# Editing a minibinder against a Pseudomonas XRE family regulator

The target is an XRE family transcriptional regulator from Pseudomonas.

Target sequence: MKRQDCVSCGMHNAMHWFEDRNFEVDFKALKKSVPRLSGWQCEACSEIELDPESAQRYSDASDELVYQSRREVANEMKRIRRKLHFTQRAAVELLSGGGHNAFSRYERAEIDPPKPLFVLMHLLDRHPELVEDIKSISEGKAPWHPPSPREGKHSLT

Starting binder sequence: MPPYTFTYRVEVYPLPNALRIRITIEPDGRSVELEVPLLRRPGDDDPDDVRRRVERLVERELRAL

Every structure and outcome here comes from computational prediction, and none was measured.

## Trial 1: Arg40Tyr and Arg53His

The starting design is the first baseline. Its Arg40, in a loop, forms a salt bridge with the target's Asp26, while its Arg53, in the helix, rests against the target's Val7 and pairs with Glu47.

Replacing them with tyrosine and histidine is predicted to weaken binding. The variant has no reliable placement on the target, so its contacts are unknown. Removing positive charge opposite acidic residues may matter, but neither edit can be singled out.

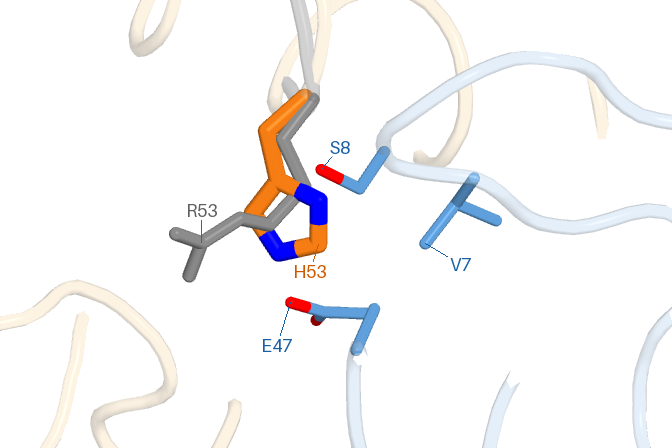
Arg53His, overlaid on the baseline pose near the target's Val7, Ser8 and Glu47, with the old side chain gray, the new one orange and target residues blue. Only one of the repeated predictions is pictured each time, with dashes for its possible hydrogen bonds; some don't hold up in repeat predictions, and the text doesn't count them.

## Trial 2: Leu38Glu and Arg60Pro

Leu38, in the binder's third strand, hydrogen-bonds through its backbone to the target's Tyr58. Arg60, in the binder's helix, makes a salt bridge with the target's Glu49.

The result is a predicted loss, with no dependable pose. Proline cannot keep the salt bridge and tends to disrupt helices, while the added glutamate may be unwelcome near an acidic surface.

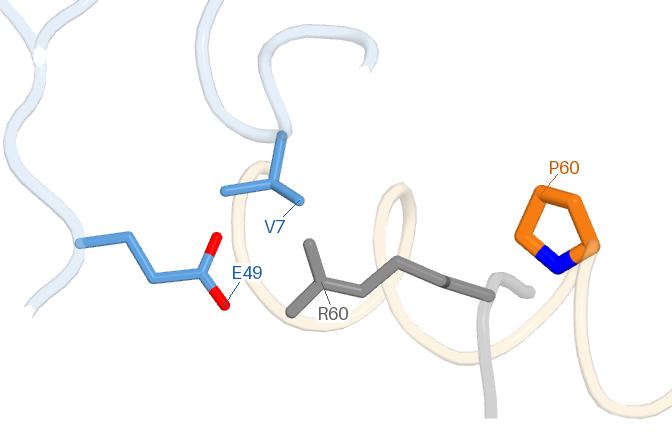
Arg60Pro, overlaid on the baseline pose, with the target's Val7 and Glu49.

## Trial 3: Val32Leu

Val32 lies in the binder's third strand and has no lasting contact with the target. Leucine is a little larger and also hydrophobic.

This edit is predicted to weaken binding, and the docking becomes uncertain. The contacts offer no explanation. The starting pose may be fragile enough for even an indirect change to unsettle it.

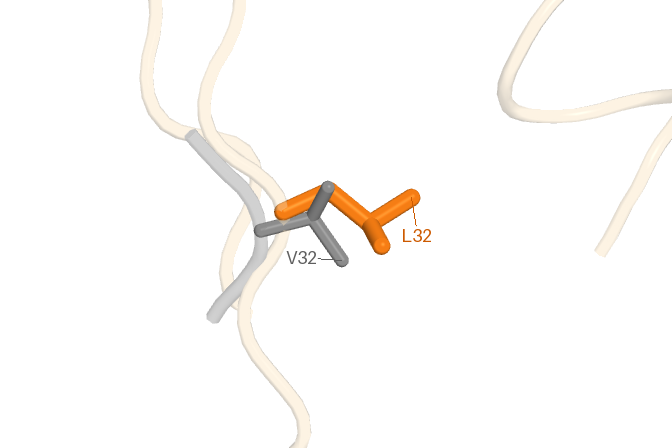
Val32Leu, overlaid on the baseline pose, with no target residue close enough to draw.

## Trial 4: Arg41Val and Arg56Phe

The binder's loop residue Arg41 lies against the target's Glu47, forms a salt bridge with it and hydrogen-bonds to the backbone of Ser46. Arg56, in the binder's helix, covers the target's loop at Val7, Cys9 and Gly10 and bonds to the backbone of Ser8.

The pair gives a predicted loss and no trustworthy complex. Neither new side chain can make those polar contacts, though the effect could come from just one position.

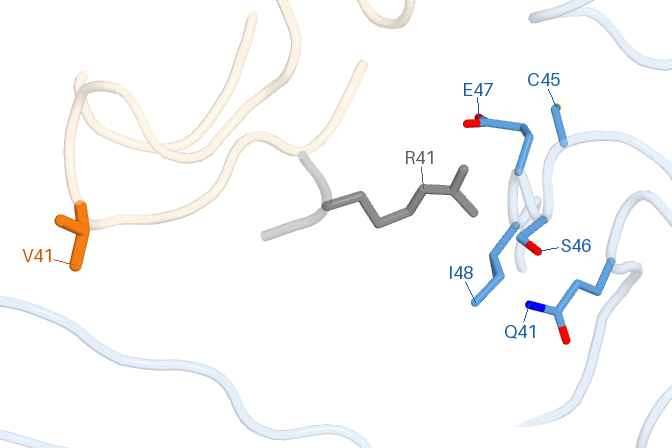
Arg41Val, overlaid on the baseline pose, with the target's Cys45, Ser46, Glu47 and Ile48.

## Trial 5: Arg41Glu and Arg56Leu

The same binder arginines, one paired with the target's Glu47 and the other on its Val7 loop, now become glutamate and leucine.

Binding is predicted to weaken, and the placement is unresolved. In the baseline pose, a glutamate at binder position 41 would face the target's Glu47, plausibly turning attraction into repulsion.

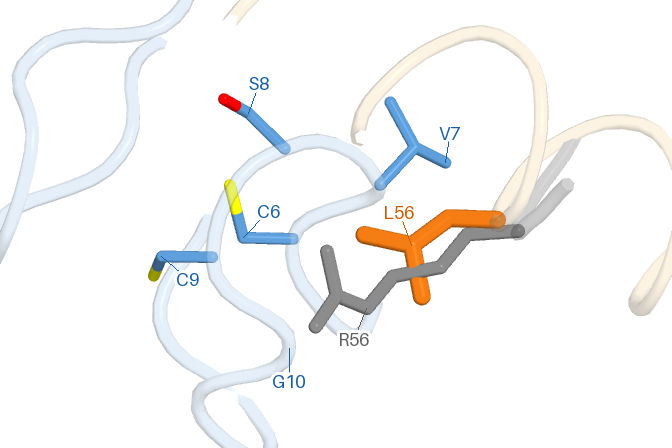
Arg56Leu, overlaid on the baseline pose, beside the target's loop from Cys6 to Gly10.

## Trial 6: Arg40His and Arg56Lys

Histidine replaces the binder arginine that pairs with the target's Asp26. Lysine replaces the one on the target's Val7 loop, keeping its positive charge.

A predicted loss follows, without a credible pose. Histidine is shorter and mostly neutral, so it would probably give up the salt bridge, but the two effects cannot be separated.

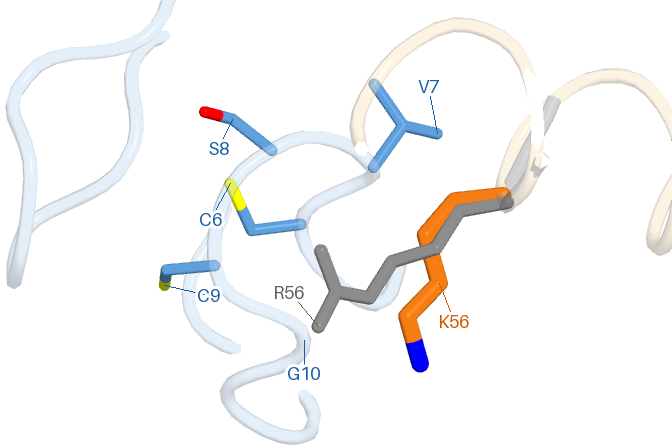
Arg56Lys, overlaid on the baseline pose, with target residues Cys6 to Gly10.

## Trial 7: Arg53Val and Arg56Met

Both arginines sit in the binder's helix and touch the target's Val7. Arg53 also pairs with the target's Glu47, and Arg56 bonds to its Ser8 backbone.

These hydrophobic replacements are predicted to weaken binding, and no clear pose emerges. As in trial 1, Arg53's salt bridge is forfeited alongside another change, so its importance is only suggested.

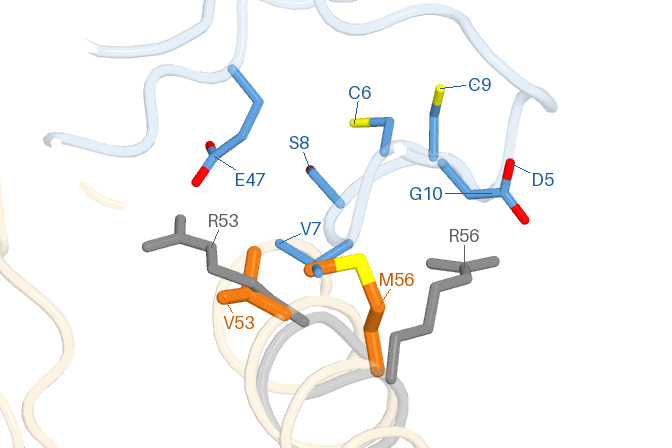
Arg53Val and Arg56Met, overlaid on the baseline pose, with the target's Asp5 to Gly10 and Glu47.

## Trial 8: Ala18Leu and Pro37Ala

Ala18, in the binder's second strand, makes no consistent contact. Pro37, in its third strand, sits against the target's Leu50, Ala55 and Tyr58.

Together the edits are predicted to strengthen binding, and both enter the baseline. The binder's Leu18 reaches the target's Tyr58, while Ala37 still touches Ala55 and forms a backbone-to-backbone hydrogen bond with Leu50. Unlike proline, alanine has a backbone NH, which may help the binder's strand pair with the target's. Leucine adds hydrophobic surface, so either edit could contribute.

The pose also shifts. The binder's Val36 and Leu38 now touch the target's Glu49, and Leu38 also meets Val7. In exchange, the binder's Pro16 leaves the target's Val66, and Asn17 loses its hydrogen bonds to Asp26 and Ser62.

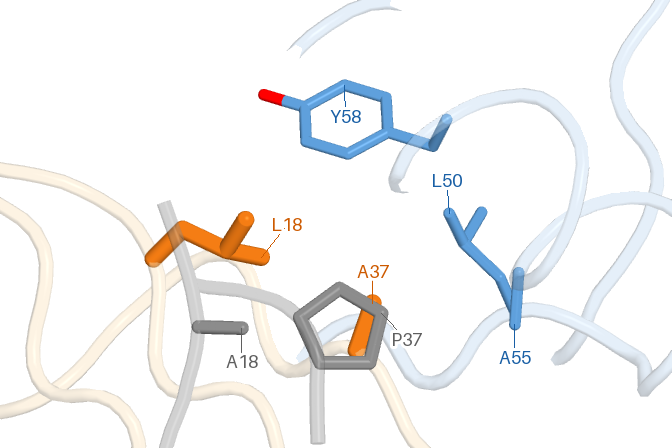
Pro37Ala and Ala18Leu with the target's Leu50, Ala55 and Tyr58.

## Trial 9: Leu38Met and Arg60Gly

In the new baseline, the binder's Leu38 nestles against the target's Val7, Glu47 and Glu49. Its Arg60 pairs with the target's Glu49 and hydrogen-bonds to the backbone of Asp5.

The outcome is a predicted loss, with uncertain docking. Glycine removes the side chain behind those polar contacts and favors helices poorly, while flexible methionine may fit less snugly than leucine.

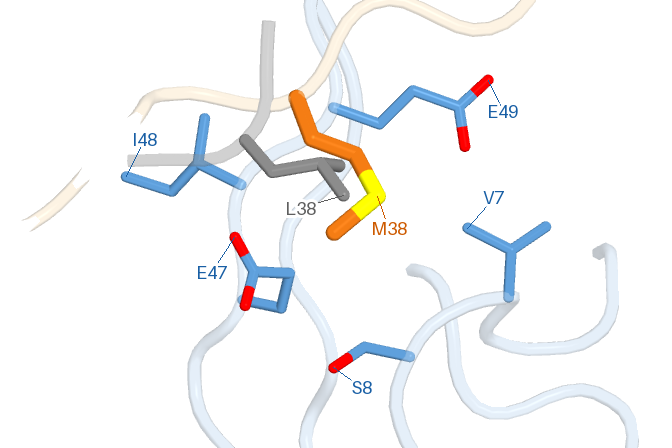
Leu38Met with the target's Val7, Ser8, Glu47, Ile48 and Glu49.

## Trial 10: Leu38Met and Arg56Glu

The same edit to the binder's Leu38 now accompanies a charge reversal at Arg56, which touches the target's Val7 and Gly10 and bonds to the backbone of Val7 and Ser8.

Binding is predicted to weaken greatly, and no reliable pose remains. Since trial 9 shares the methionine, the larger loss hints that glutamate is costly here. It cannot donate arginine's hydrogen bonds, and it adds negative charge to a helix facing acidic target residues.

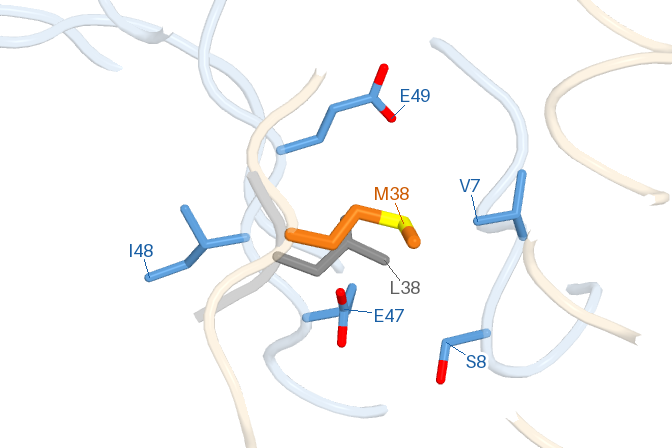
Leu38Met beside the target's Val7, Ser8 and Glu47 to Glu49.

## Trial 11: Arg56Lys

This time the binder's Arg56, with its bonds to the target's Val7 and Ser8 backbone, becomes lysine with no other edit.

Predicted binding is essentially unchanged, and the baseline stays. Lysine lies along the target's Val7, Ser8, Cys9 and Gly10 without those bonds, so packing seems able to substitute for them. Elsewhere, the binder's Asn17 picks up contacts with the target's Val25, Tyr58 and Asp26 backbone.

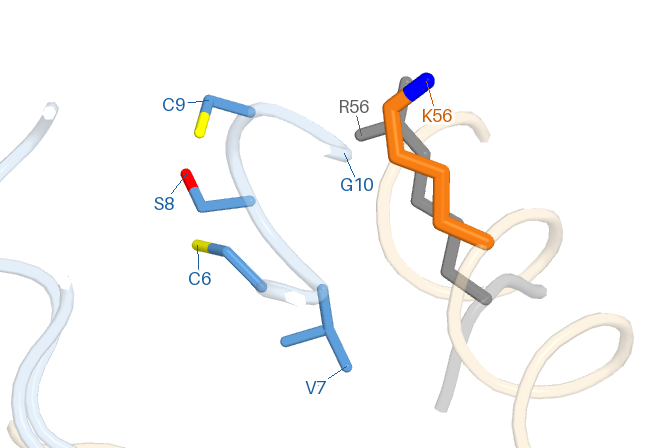
Arg56Lys with the target's loop from Cys6 to Gly10.

## Trial 12: Glu35Pro and Leu38Gln

Both positions are in the binder's third strand. Glu35 has no stable target contact in this baseline, whereas Leu38 touches the target's Val7, Glu47 and Glu49.

The edits are predicted to weaken binding and leave the placement in doubt. Proline could distort the strand, and glutamine puts a polar group where leucine meets the target's hydrophobic Val7.

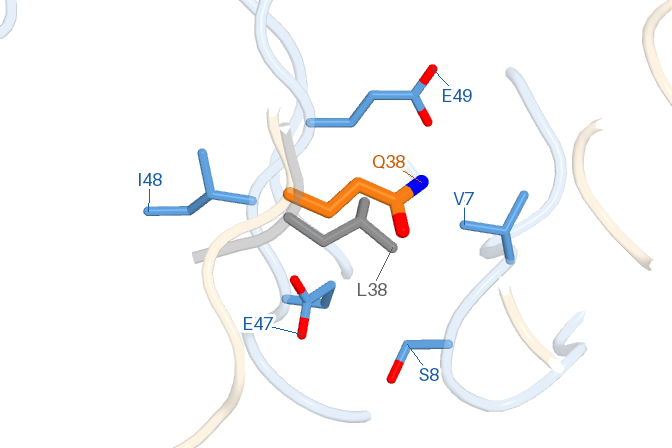
Leu38Gln with the target's Val7, Ser8, Glu47, Ile48 and Glu49.

## Trial 13: Arg40Tyr

The binder's Arg40 now engages the target only through a hydrogen bond from its own backbone to Glu47.

Tyrosine leaves predicted binding about level and is not kept. It makes no persistent target contact, which suggests that this position contributes little in the shifted pose. The same edit was part of trial 1, but on a baseline where Arg40 still had a salt bridge.

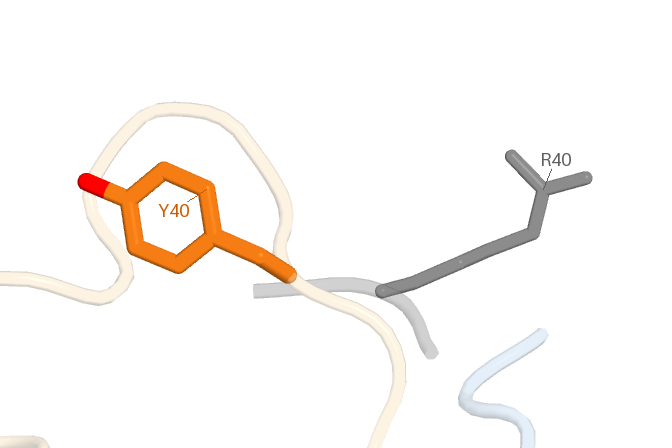
Arg40Tyr, with the old binder overlaid on the new pose and no target residue near enough to draw.

## Trial 14: Leu57Val

Leu57, in the binder's helix, rests on the target's Val7. Valine is smaller and also hydrophobic.

The edit brings a predicted gain and joins the baseline. The binder's Val57 still touches the target's Val7, and Asn17 gains contacts with Val25, Tyr58 and the Asp26 backbone. The smaller side chain may let the binder settle closer. However, the same Asn17 contacts appeared in trial 11 without benefit, so they do not fully explain the result.

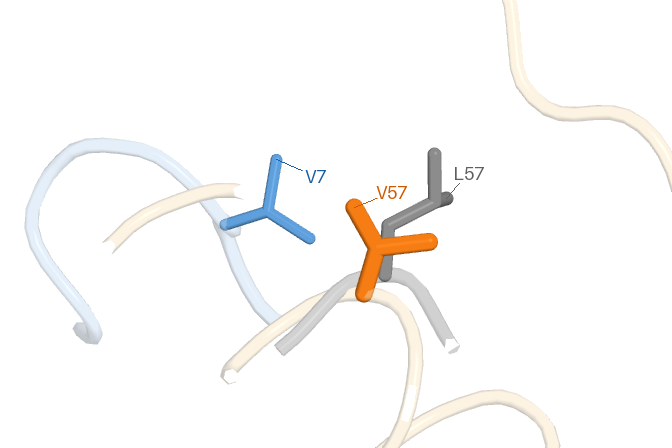
Leu57Val with the target's Val7.

## Trial 15: Leu15Glu and Leu39Ile

The binder's Leu15, in a loop, only grazes the target's Ser59. Its strand residue Leu39 sits among the target's Phe23, Ile48, Leu50 and Tyr58 and shares a backbone hydrogen bond with Ile48.

This pair is predicted to strengthen binding, and both edits are carried forward. The binder's Glu15 hydrogen-bonds to the target's Ser59, Ile39 keeps all of leucine's contacts, and Leu18 now also touches the target's Ala55. Glutamate suits a serine hydroxyl and isoleucine favors strands, so the gain may come from either or both.

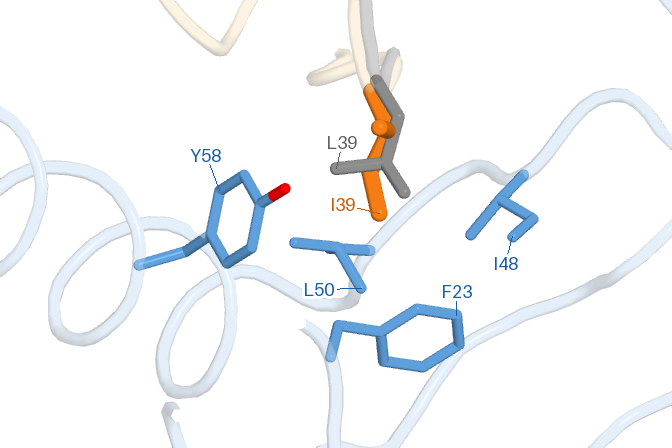
Leu39Ile among the target's Phe23, Ile48, Leu50 and Tyr58.

## Trial 16: Arg56Phe

The binder's Arg56 still touches the target's Val7 and Gly10 and bonds to the backbone of Val7 and Ser8. Phenylalanine offers an uncharged ring instead.

There is no appreciable predicted change, so arginine stays. The ring covers the target's Val7 to Gly10, much as lysine does. Apparently this position needs neither positive charge nor side-chain hydrogen bonds in this pose, provided it packs against the loop.

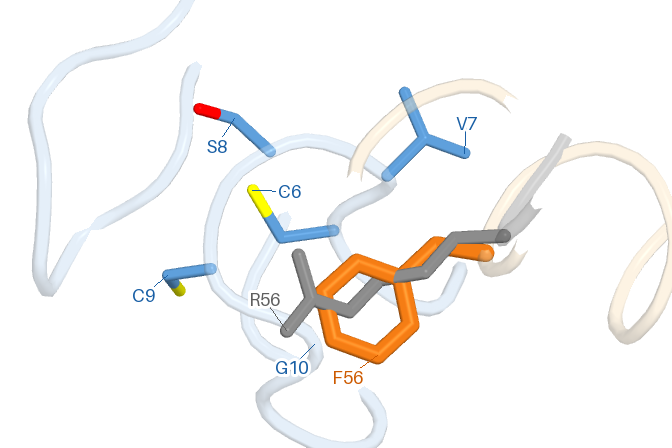
Arg56Phe with target residues Cys6 to Gly10.

## Trial 17: Glu15Asp and Ile39Arg

The binder's Glu15 hydrogen-bonds to the target's Ser59, and its Ile39 occupies the hydrophobic patch of Phe23, Ile48, Leu50 and Tyr58.

The result is a predicted loss, and neither edit is kept. The binder's Asp15 retains the hydrogen bond but lies close to the target's like-charged Asp63. Arg39 keeps the backbone bond and touches the target's Phe23 and Ile48, but loses Leu50 and Tyr58. Charge repulsion and poorer hydrophobic packing are both plausible causes.

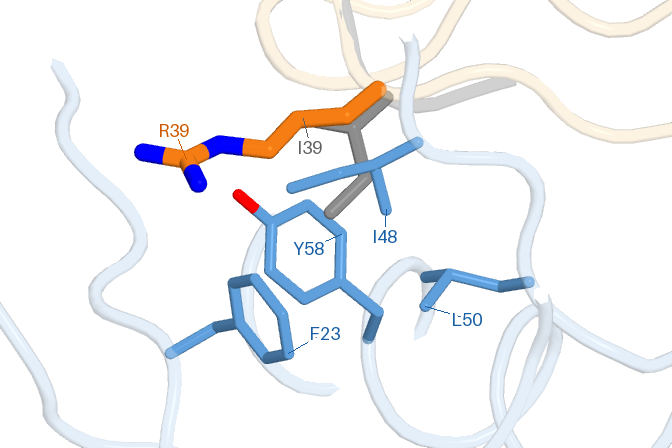
Ile39Arg with the target's Phe23, Ile48, Leu50 and Tyr58.

## The final design

The best design is the baseline from trial 15, carrying Leu15Glu, Ala18Leu, Pro37Ala, Leu39Ile and Leu57Val. It is predicted to bind far more strongly than the start, with a confidently modelled interface.

Final binder sequence: MPPYTFTYRVEVYPEPNLLRIRITIEPDGRSVELEVALIRRPGDDDPDDVRRRVERVVERELRAL

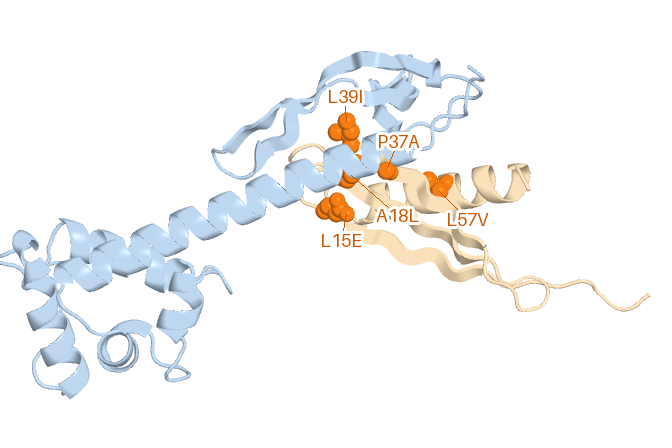
The whole final complex, with the target pale blue, the binder pale orange and the side chains that differ from the start as orange spheres.

## What this target wants from a binder

The predictions favor a binder strand that pairs with the target's Ile48 and Leu50, through the backbone at binder positions 39 and 37. Alanine suits 37, and isoleucine or leucine at 39 fills the target's hydrophobic patch. Leucine stays at 38, where every replacement was part of a predicted loss, though none was tried alone.

Along the target's helix, the favored binder has Leu18 against Ala55 and Tyr58, Glu15 bonding to Ser59, and Asn17 bonding to Ser62 and the nearby Asp26 backbone.

The binder's helix does best with a small hydrophobic Val57 on the target's Val7. Its Arg53, Arg60 and Arg63 complement the target's Glu47, Glu49 and Asp5, although their separate contributions are untested. In the shifted pose, binder position 56 accepts arginine, lysine or phenylalanine, and 40 accepts tyrosine.

With the caution that these edits all came in pairs, the predictions argue against glutamate at binder position 56, aspartate at 15, charged or polar side chains at 38 and 39, and proline or glycine in the contacting strand and helix.